Mutating a minibinder against a class I methyltransferase

The target is a class I SAM-dependent methyltransferase from Gammaproteobacteria, possibly a single domain of the full protein.

Target sequence: MTTPHQAVARIIDTTQPQTLLVCGVLAEEAGRHWQLHNKHSHLTTLTETSLKDAFPLPEIQDLALVTDVLEHLPRAQGEILLGQLRNYGTHQIAVVVKPDHGWSFTDFIALGFRRQAELESDGEPSTLYTYNIDTYNHKRAWNNPDNWANPEMWGKAWW

Starting binder, 64 residues: NKIEKIRRLLRQLKFMQRKMRPLKALIEDADGEEKKYKEKQLKDFQNSYNEVMQKAKEILKKLQ

In silico complex, binder last:
């Protein structure tokens, strides 16, 4: 079972972001680690107190990581956070959330996210959701939600 | 620097247009609840685009 740390690290390695936005404890740790190895990368950190004034972002982000925050935000603020990241210049978003956080699978689907993996660390489960607009190209089979609903492809396509 | 700010806003507008195009295509092929969700996403995108456009217009007005 993949841990949240391993999942976030794999997403960063796959994306190779020059601009990275992080929100939440795990995301901040992963961002600092990435920046140590990629000194020209630009790291933007959002905190719960800075969310209101953060948008529109000053530059386009290759990747945004959101961890450990949706569990604490009022629902409307969480929806605003994810929607604004999606709308205001983020190529890819990865969200890690714990069970019983008040957010359902349907809520993430409604925002345009896809469930990518179930994660676990020290017996504590979590779920990885991702958004990548490049997979919305409707004329290609790999963008079809039915192809991504196949569990066999989860282990082969995007780890 | 007002010129640099307008350049950033124009890049953001171009980026948003590129994101809206595939979403519009997906809406055309979707039905049921999935279509409703994608239509709401497009509306949110359009509202955000208009906000950025208004900011760009305000800055251009001040440069004249």
């Amino acid at each position: 079972m993949t841990t949240p740390h391993q999942a976030v690290a794999r997403i960063i390695d796959t994306t190779q972001p020059q601009t990275l936005l992080v929100c939440g404890v795990l995301a901040e740790e992963a961002g600092r680690h990435w920046q140590l190895h990629n000194k020209h990368s630009h790291l933007t950190t959002l905190t719960e107190t800075s969310l209101k004034d953060a948008f529109p972002l000053p530059e386009i982000q290759d990747l945004a990581l959101v961890t450990d925050v949706l569990e604490h935000l009022p629902r409307a603020q969480g929806e605003i956070l994810l929607g604004q990241l999606r709308n205001y210049g983020t190529h890819q978003i990865a969200v890690v959330v714990k069970p019983d956080h008040g957010w359902s699978f349907t809520d993430f689907i409604a925002l345009g996210f896809r469930r990518q993996a179930e994660l676990e660390s020290d017996g504590e489960p979590s779920t990885l959701y991702t958004y990548n607009i490049d997979t919305y190209n409707h004329k290609r089979a790999w963008n079809n939600p039915d192809n991504w609903a196949n569990p066999e492809m989860w282990g082969k396509a995007w780890w | 620097n007002k010129i640099e700010k307008i350049r950033r806003l124009l890049r953001q507008l171009k980026f948003m247009q590129r994101k809206m195009r595939p979403l519009k295509a997906l809406i055309e092929d979707a039905d049921g609840e999935e279509k409703k969700y994608k239509e709401k996403q497009l509306k949110d995108f359009q509202n955000s685009y208009n906000e950025v456009m208004q900011k760009a217009k305000e800055i251009l007005k001040k440069l004249q």

The site centers on target residues R86 to H91, flanked by the P56 to I60 loop, a helical patch at I109 to L111, and the surface around I133. The binder meets it with two helices. Every structure and binding change described here comes from computation rather than measurement. Each round mutates the parent, meaning the best design so far.

Round 1. Binder R8, on the first helix, grazes target P58. What is R8M likely to do to binding?

Result: Likely enhance it, and R8M is carried forward. M8 rests against target P58 and E59, while binder Q12 trades its hydrogen bond to the target's Y88 backbone for bonds to the L57 and G89 backbones. A flexible nonpolar side chain may suit the proline ring better than a charged one.

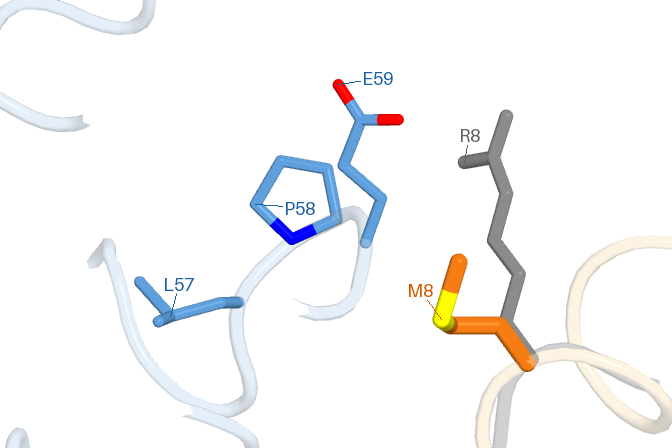
R8M beside target L57, P58 and E59, with the old side chain gray, the new one orange and target residues blue. In every panel, a dashed line is a polar contact in that particular model; a bond that most other predictions lack is treated as absent in the text.

Round 2. Binder M8 touches target P58 and E59, while Q41, on the second helix, hydrogen-bonds to the target's A110 backbone and touches L111. Is M8V+Q41K affinity-enhancing, affinity-reducing or neutral?

Result: Predicted to be strongly affinity-reducing, so the parent stays. No reliable binding arrangement emerges. Lysine may be a poor substitute for the neutral amide, but the two mutations cannot be judged separately.

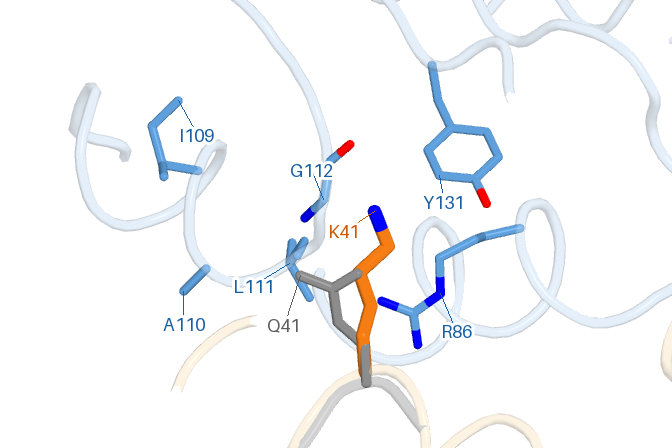
Q41K overlaid on the parent's pose, near target R86, A110 and L111.

Round 3. Binder L23, on the first helix, has no consistent contact with the target. If the parent acquires L23Y, which way would binding move?

Result: Upward, most likely, and L23Y is kept. Y23 only brushes target Y131. Binder K19 gains a hydrogen bond to the target's Y88 backbone, while binder E51 loses its bond to Y88 and binder M8 leaves target E59. The tyrosine's own contact hardly explains the gain.

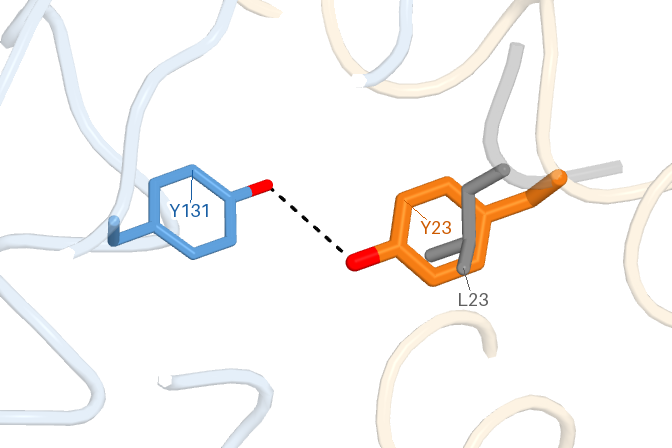
L23Y beside target Y131.

Round 4. Binder V52, on the second helix, lies against target Y88. Does V52D improve affinity?

Result: No, predicted affinity drops sharply, and the parent stands. The binder cannot be placed with confidence. Aspartate probably pays heavily for shedding water beside an aromatic ring that valine covers at little cost.

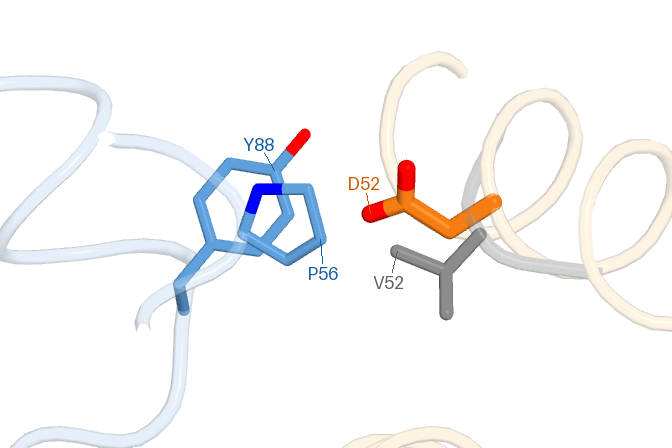
V52D overlaid on the parent's pose, near target P56 and Y88.

Round 5. Binder D29 has no regular target partner, while binder D44 forms a salt bridge with target R86 and bonds through its own backbone to N87. What is D29Q+D44K likely to do to binding?

Result: Likely diminish it greatly, so neither is kept. No dependable complex is predicted. Repulsion between the new lysine and target R86 is a plausible cause, though D29Q may contribute.

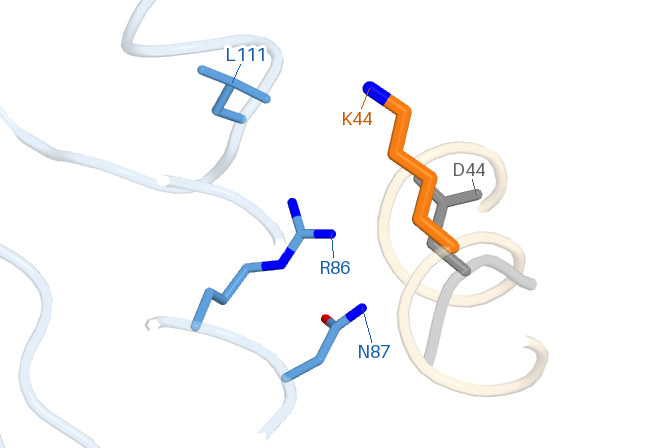
D44K overlaid on the parent's pose, near target R86, N87 and L111.

Round 6. Binder E34, on the second helix, makes no lasting contact with the target. Would you class E34L as affinity-enhancing, affinity-reducing or neutral?

Result: Strongly affinity-reducing in the prediction, and it is discarded. The binder's placement becomes uncertain, which the contacts do not explain. Losing a charge may disturb the binder's own helices.

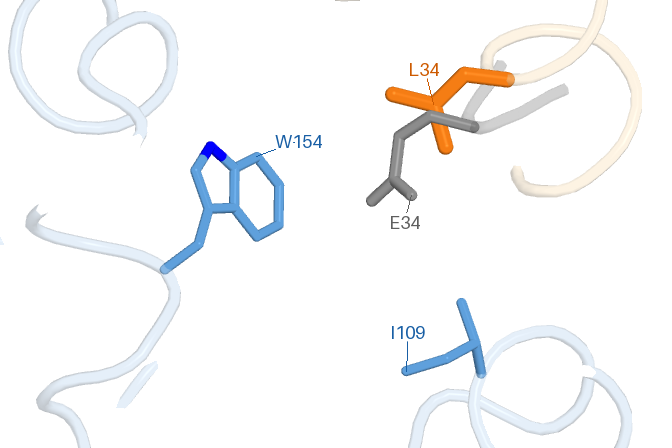
E34L overlaid on the parent's pose, with target I109 and W154.

Round 7. Binder Y37, on the second helix, covers target I109 and A110. Supposing the parent gains Y37E, where does binding go?

Result: Far downward, most likely, so Y37 stays. No convincing bound structure appears. A charged glutamate presumably cannot replace a broad ring on this nonpolar patch.

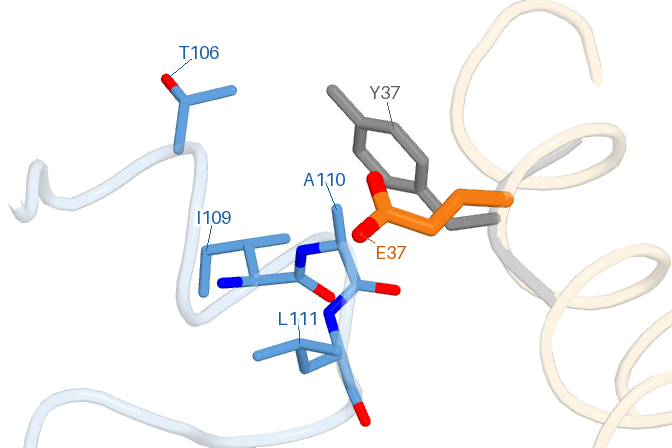
Y37E overlaid on the parent's pose, near target T106, I109, A110 and L111.

Round 8. Binder F45, on the second helix, leans on target R86 and N87. Can you tell whether F45Q improves affinity?

Result: No gain is predicted. Affinity is about steady, and the parent keeps F45. Q45 touches target N87 but not R86, and binder K19 gains a hydrogen bond to target T90. The ring seems dispensable beside these polar residues.

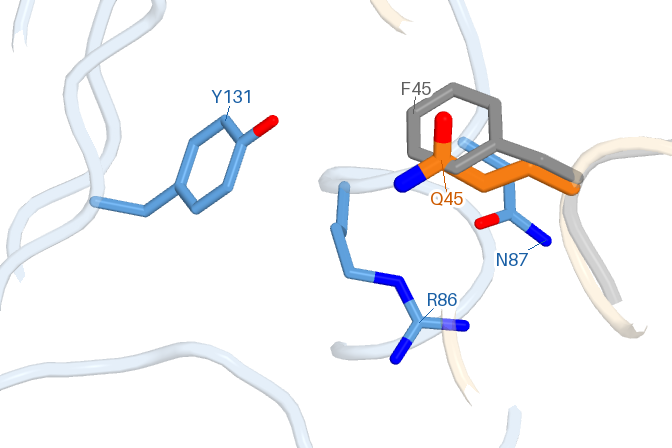
F45Q beside target R86, N87 and Y131.

Round 9. Binder D44 pairs with target R86 and bonds through its backbone to N87, while binder S48 hydrogen-bonds to N87 and touches N87 and Y88. What is the likely effect of D44S+S48T on binding?

Result: Likely an enhancement, and both join the parent. S44 replaces the salt bridge with hydrogen bonds to target R86 and N87, retaining the backbone bond, and T48 preserves the contacts of S48. Binder L9 now packs against target P56, and binder Q12 against Y88. Small hydroxyl side chains may fit well around N87, although neither mutation can be credited alone.

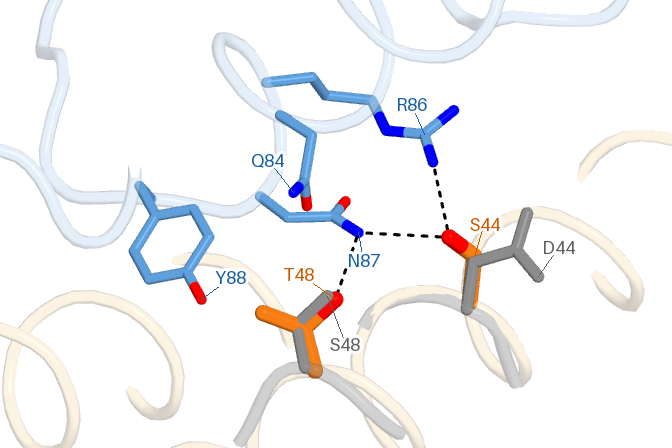
D44S+S48T beside target Q84, R86, N87 and Y88.

Round 10. Binder P22, in the first helix, touches target Y136. Is P22I enhancing, reducing or neutral for affinity?

Result: Predicted to be roughly neutral, so P22 remains. I22 meets target I133 and N137 instead, while binder F15 and R18 lose touch with I133. The gains and losses may cancel.

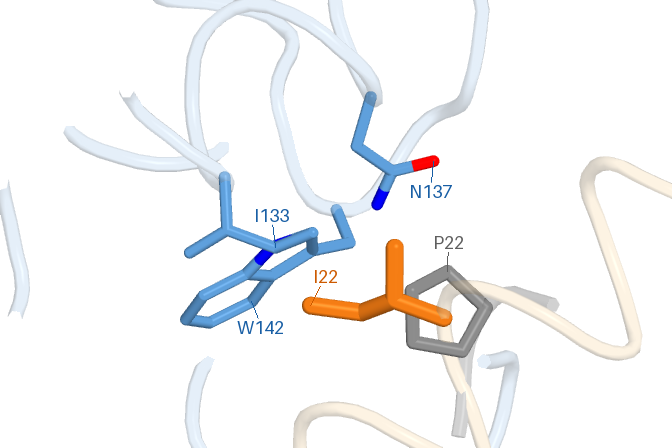
P22I beside target I133, N137 and W142.

Round 11. Binder Q41 sits against target R86 and L111 and hydrogen-bonds to the A110 backbone. In which direction would Q41L move binding?

Result: Steeply downward, most likely, and Q41 is retained. The variant has no trustworthy docked position. Leucine is similar in size but its side chain cannot donate a hydrogen bond, suggesting that the amide's bond to target A110 helps anchor this helix.

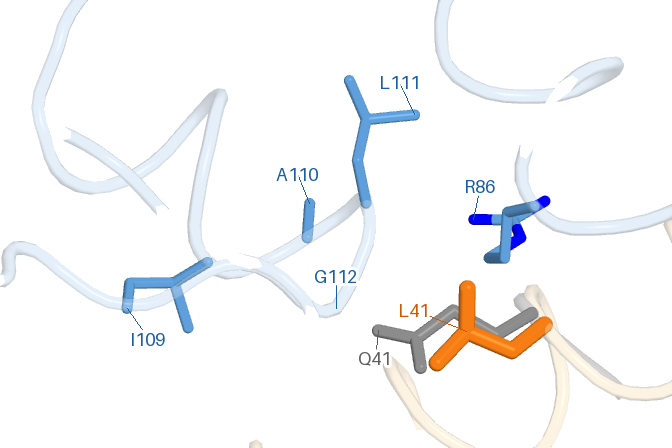
Q41L beside target R86, A110 and L111.

Round 12. Binder F15, on the first helix, nestles among target I60, G89, T90, H91 and I133, while binder K38 has no persistent target contact. Does F15L+K38A raise affinity?

Result: No, computed affinity falls a long way, and both are dropped. The binder shifts, L15 reaches only target I133, and A38 stays unengaged. Binder Q12 loses its bonds to the target backbone and binder L9 leaves target P56, despite new contacts from binder Q12 and Y23. The shift may be responsible, but it cannot be assigned to either mutation.

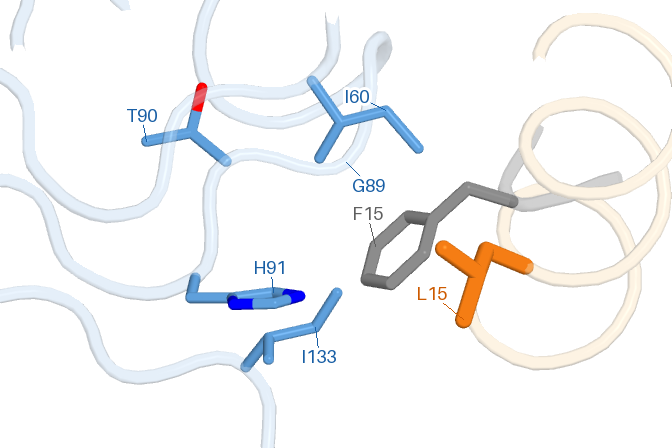
F15L among target I60, G89, T90, H91 and I133.

Round 13. Binder Y37 lies on target I109 and A110, and binder F45 on target R86 and N87. What is Y37F+F45Y likely to do to binding?

Result: Likely diminish it severely, leaving the parent unchanged. The modelled complex is too uncertain to interpret. One ring loses a hydroxyl and the other gains one, so either change, or both, could be at fault.

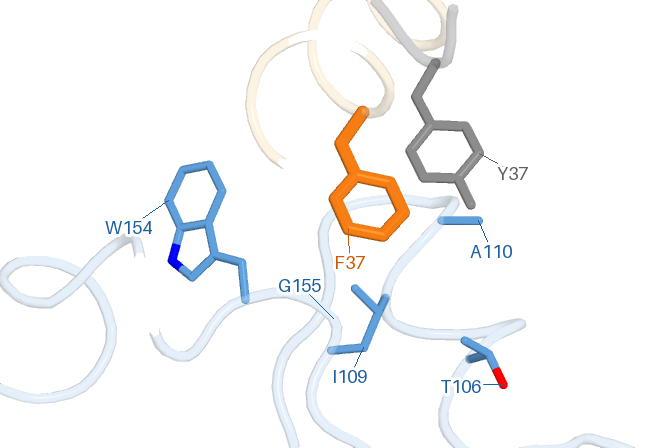
Y37F beside target T106, I109, A110 and W154.

Round 14. Binder Y23 skims target Y131. How would you classify Y23L: affinity-enhancing, affinity-reducing or neutral?

Result: About neutral, by prediction, so Y23 stays. L23 makes no sustained contact. Because this reverses round 3 at no clear cost, the tyrosine's benefit may depend on the surrounding sequence.

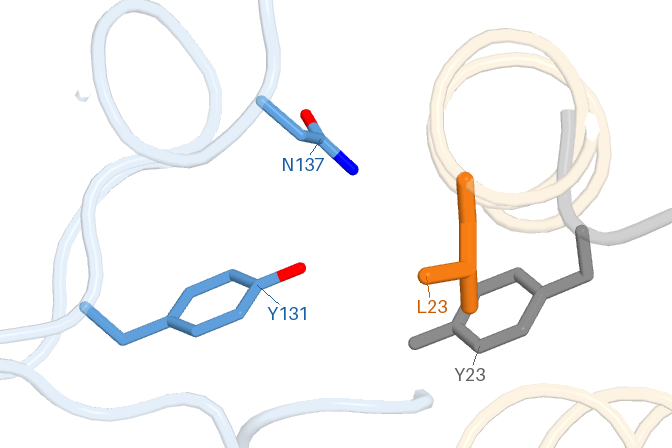
Y23L with target Y131 and N137.

Round 15. On the first helix, binder M16 rests on target Y88 and binder L26 on target Y136. If the parent takes on M16Q+L26V, which way does binding move?

Result: Sharply downward, most likely, and neither is adopted. Q16 hydrogen-bonds to the target's N87 backbone in place of packing against Y88, and V26 no longer reaches Y136. Binder M8, L9 and Q12 also lose contacts along target P56 to P58. Reduced nonpolar packing at either mutated position could be the cause.

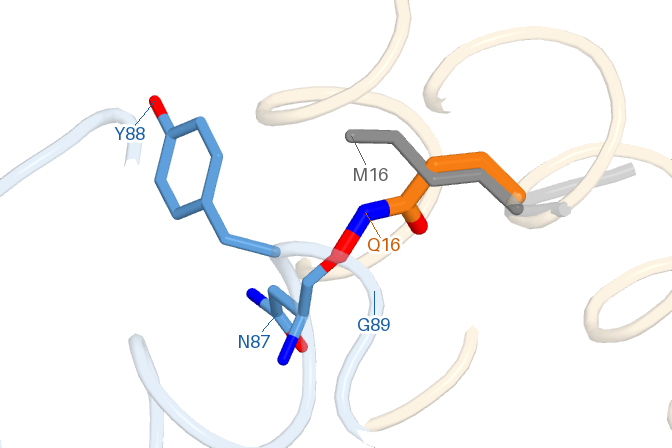
M16Q beside target N87, Y88 and G89.

Round 16. Binder M8 touches target P58 and E59, and binder F15 contacts target I60, G89 to H91, and I133. Would M8I+F15L improve affinity?

Result: No, expected affinity is about steady, and the parent stands. I8 keeps the same partners, while L15 touches only target I60 as the binder shifts. Some contacts go and others form, including a hydrogen bond from binder K19 to target Y131. Leucine at position 15 thus seems tolerable in some settings, so F15L alone may not explain round 12.

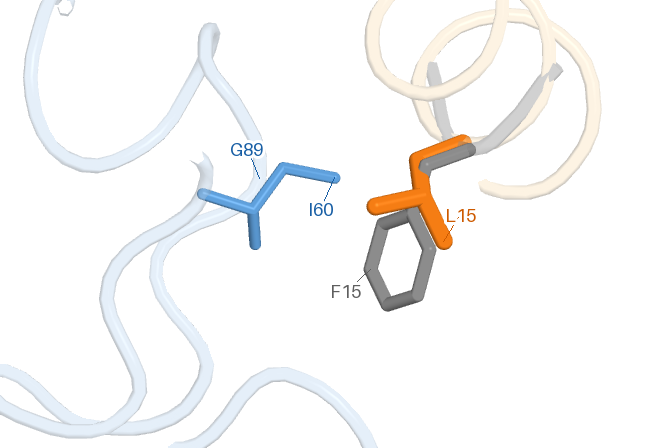
F15L beside target I60 and G89.

Round 17. Binder F15 occupies the surface formed by target I60, G89, T90, H91 and I133. What is F15Y likely to do to binding?

Result: Likely diminish it, so F15 stays. Y15 retains only target G89 and I133. Binder Q12 and K19 lose bonds to the target's G89 and R86 backbones respectively, though binder T48 gains one to target Q84. The added hydroxyl probably keeps the ring from seating as closely.

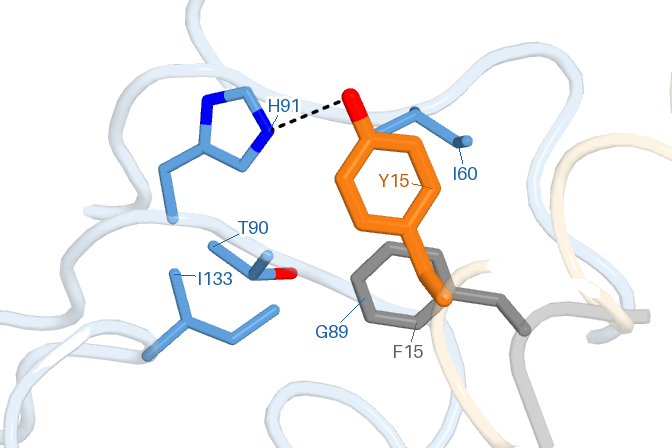
F15Y among target I60, G89, T90, H91 and I133.

Round 18. Binder Q12, on the first helix, hydrogen-bonds to the target's L57 and G89 backbones and touches Y88. Is Q12H affinity-enhancing, affinity-reducing or neutral?

Result: Predicted to be affinity-enhancing, and it is kept. H12 preserves those contacts and adds packing against target L57 and I60. Binder M16 also reaches target N87, and binder T48 bonds to target Q84. Histidine's ring plausibly fills more space while its nitrogens maintain the bridge between two loops.

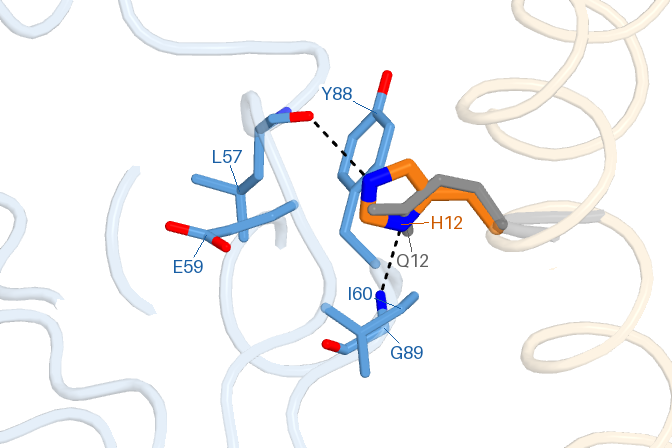
Q12H among target L57, E59, I60, Y88 and G89.

The best design overall carries R8M+Q12H+L23Y+D44S+S48T. It is predicted to bind far better than the starting binder, and its interface is modelled with confidence.

Final sequence: NKIEKIRMLLRHLKFMQRKMRPYKALIEDADGEEKKYKEKQLKSFQNTYNEVMQKAKEILKKLQ

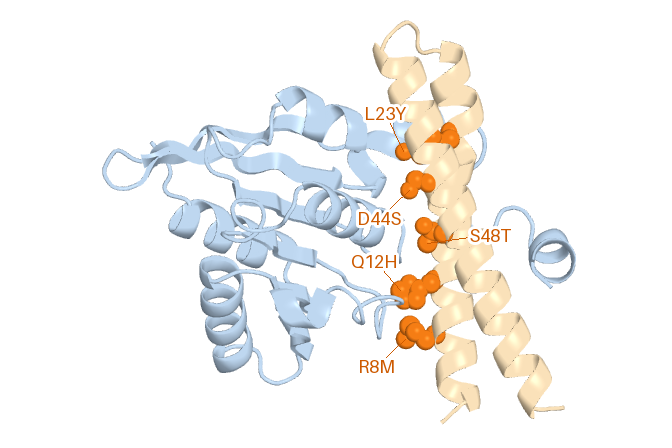
The whole final complex, with the target pale blue, the binder pale orange and side chains that differ from the start as orange spheres.

On the binder's first helix, the predictions favor histidine at 12 to link the target's L57 and G89 backbones, and phenylalanine at 15 against target I60, G89 to H91, and I133. Methionine suits position 8 beside target P58, and probably position 16 over target Y88. Binder K19 adds bonds to the target backbone, and binder R18 forms a salt bridge with target D134.

On the second helix, they favor tyrosine at 37 over target I109 and A110, glutamine at 41 for the A110 backbone, small hydroxyl residues together at 44 and 48 around target N87, and nonpolar valine at 52 on target Y88. Binder positions 22, 23 and 45 each tolerate at least one alternative.

The predictions disfavor acidic residues at binder positions 37 and 52, leucine at 41 and tyrosine at 15. Lysine at 41 or 44 and glutamine at 16 are suspect too, although each appears only alongside another mutation. Leucine at 34 is also best avoided, even though the glutamate it replaces has no regular contact with the target.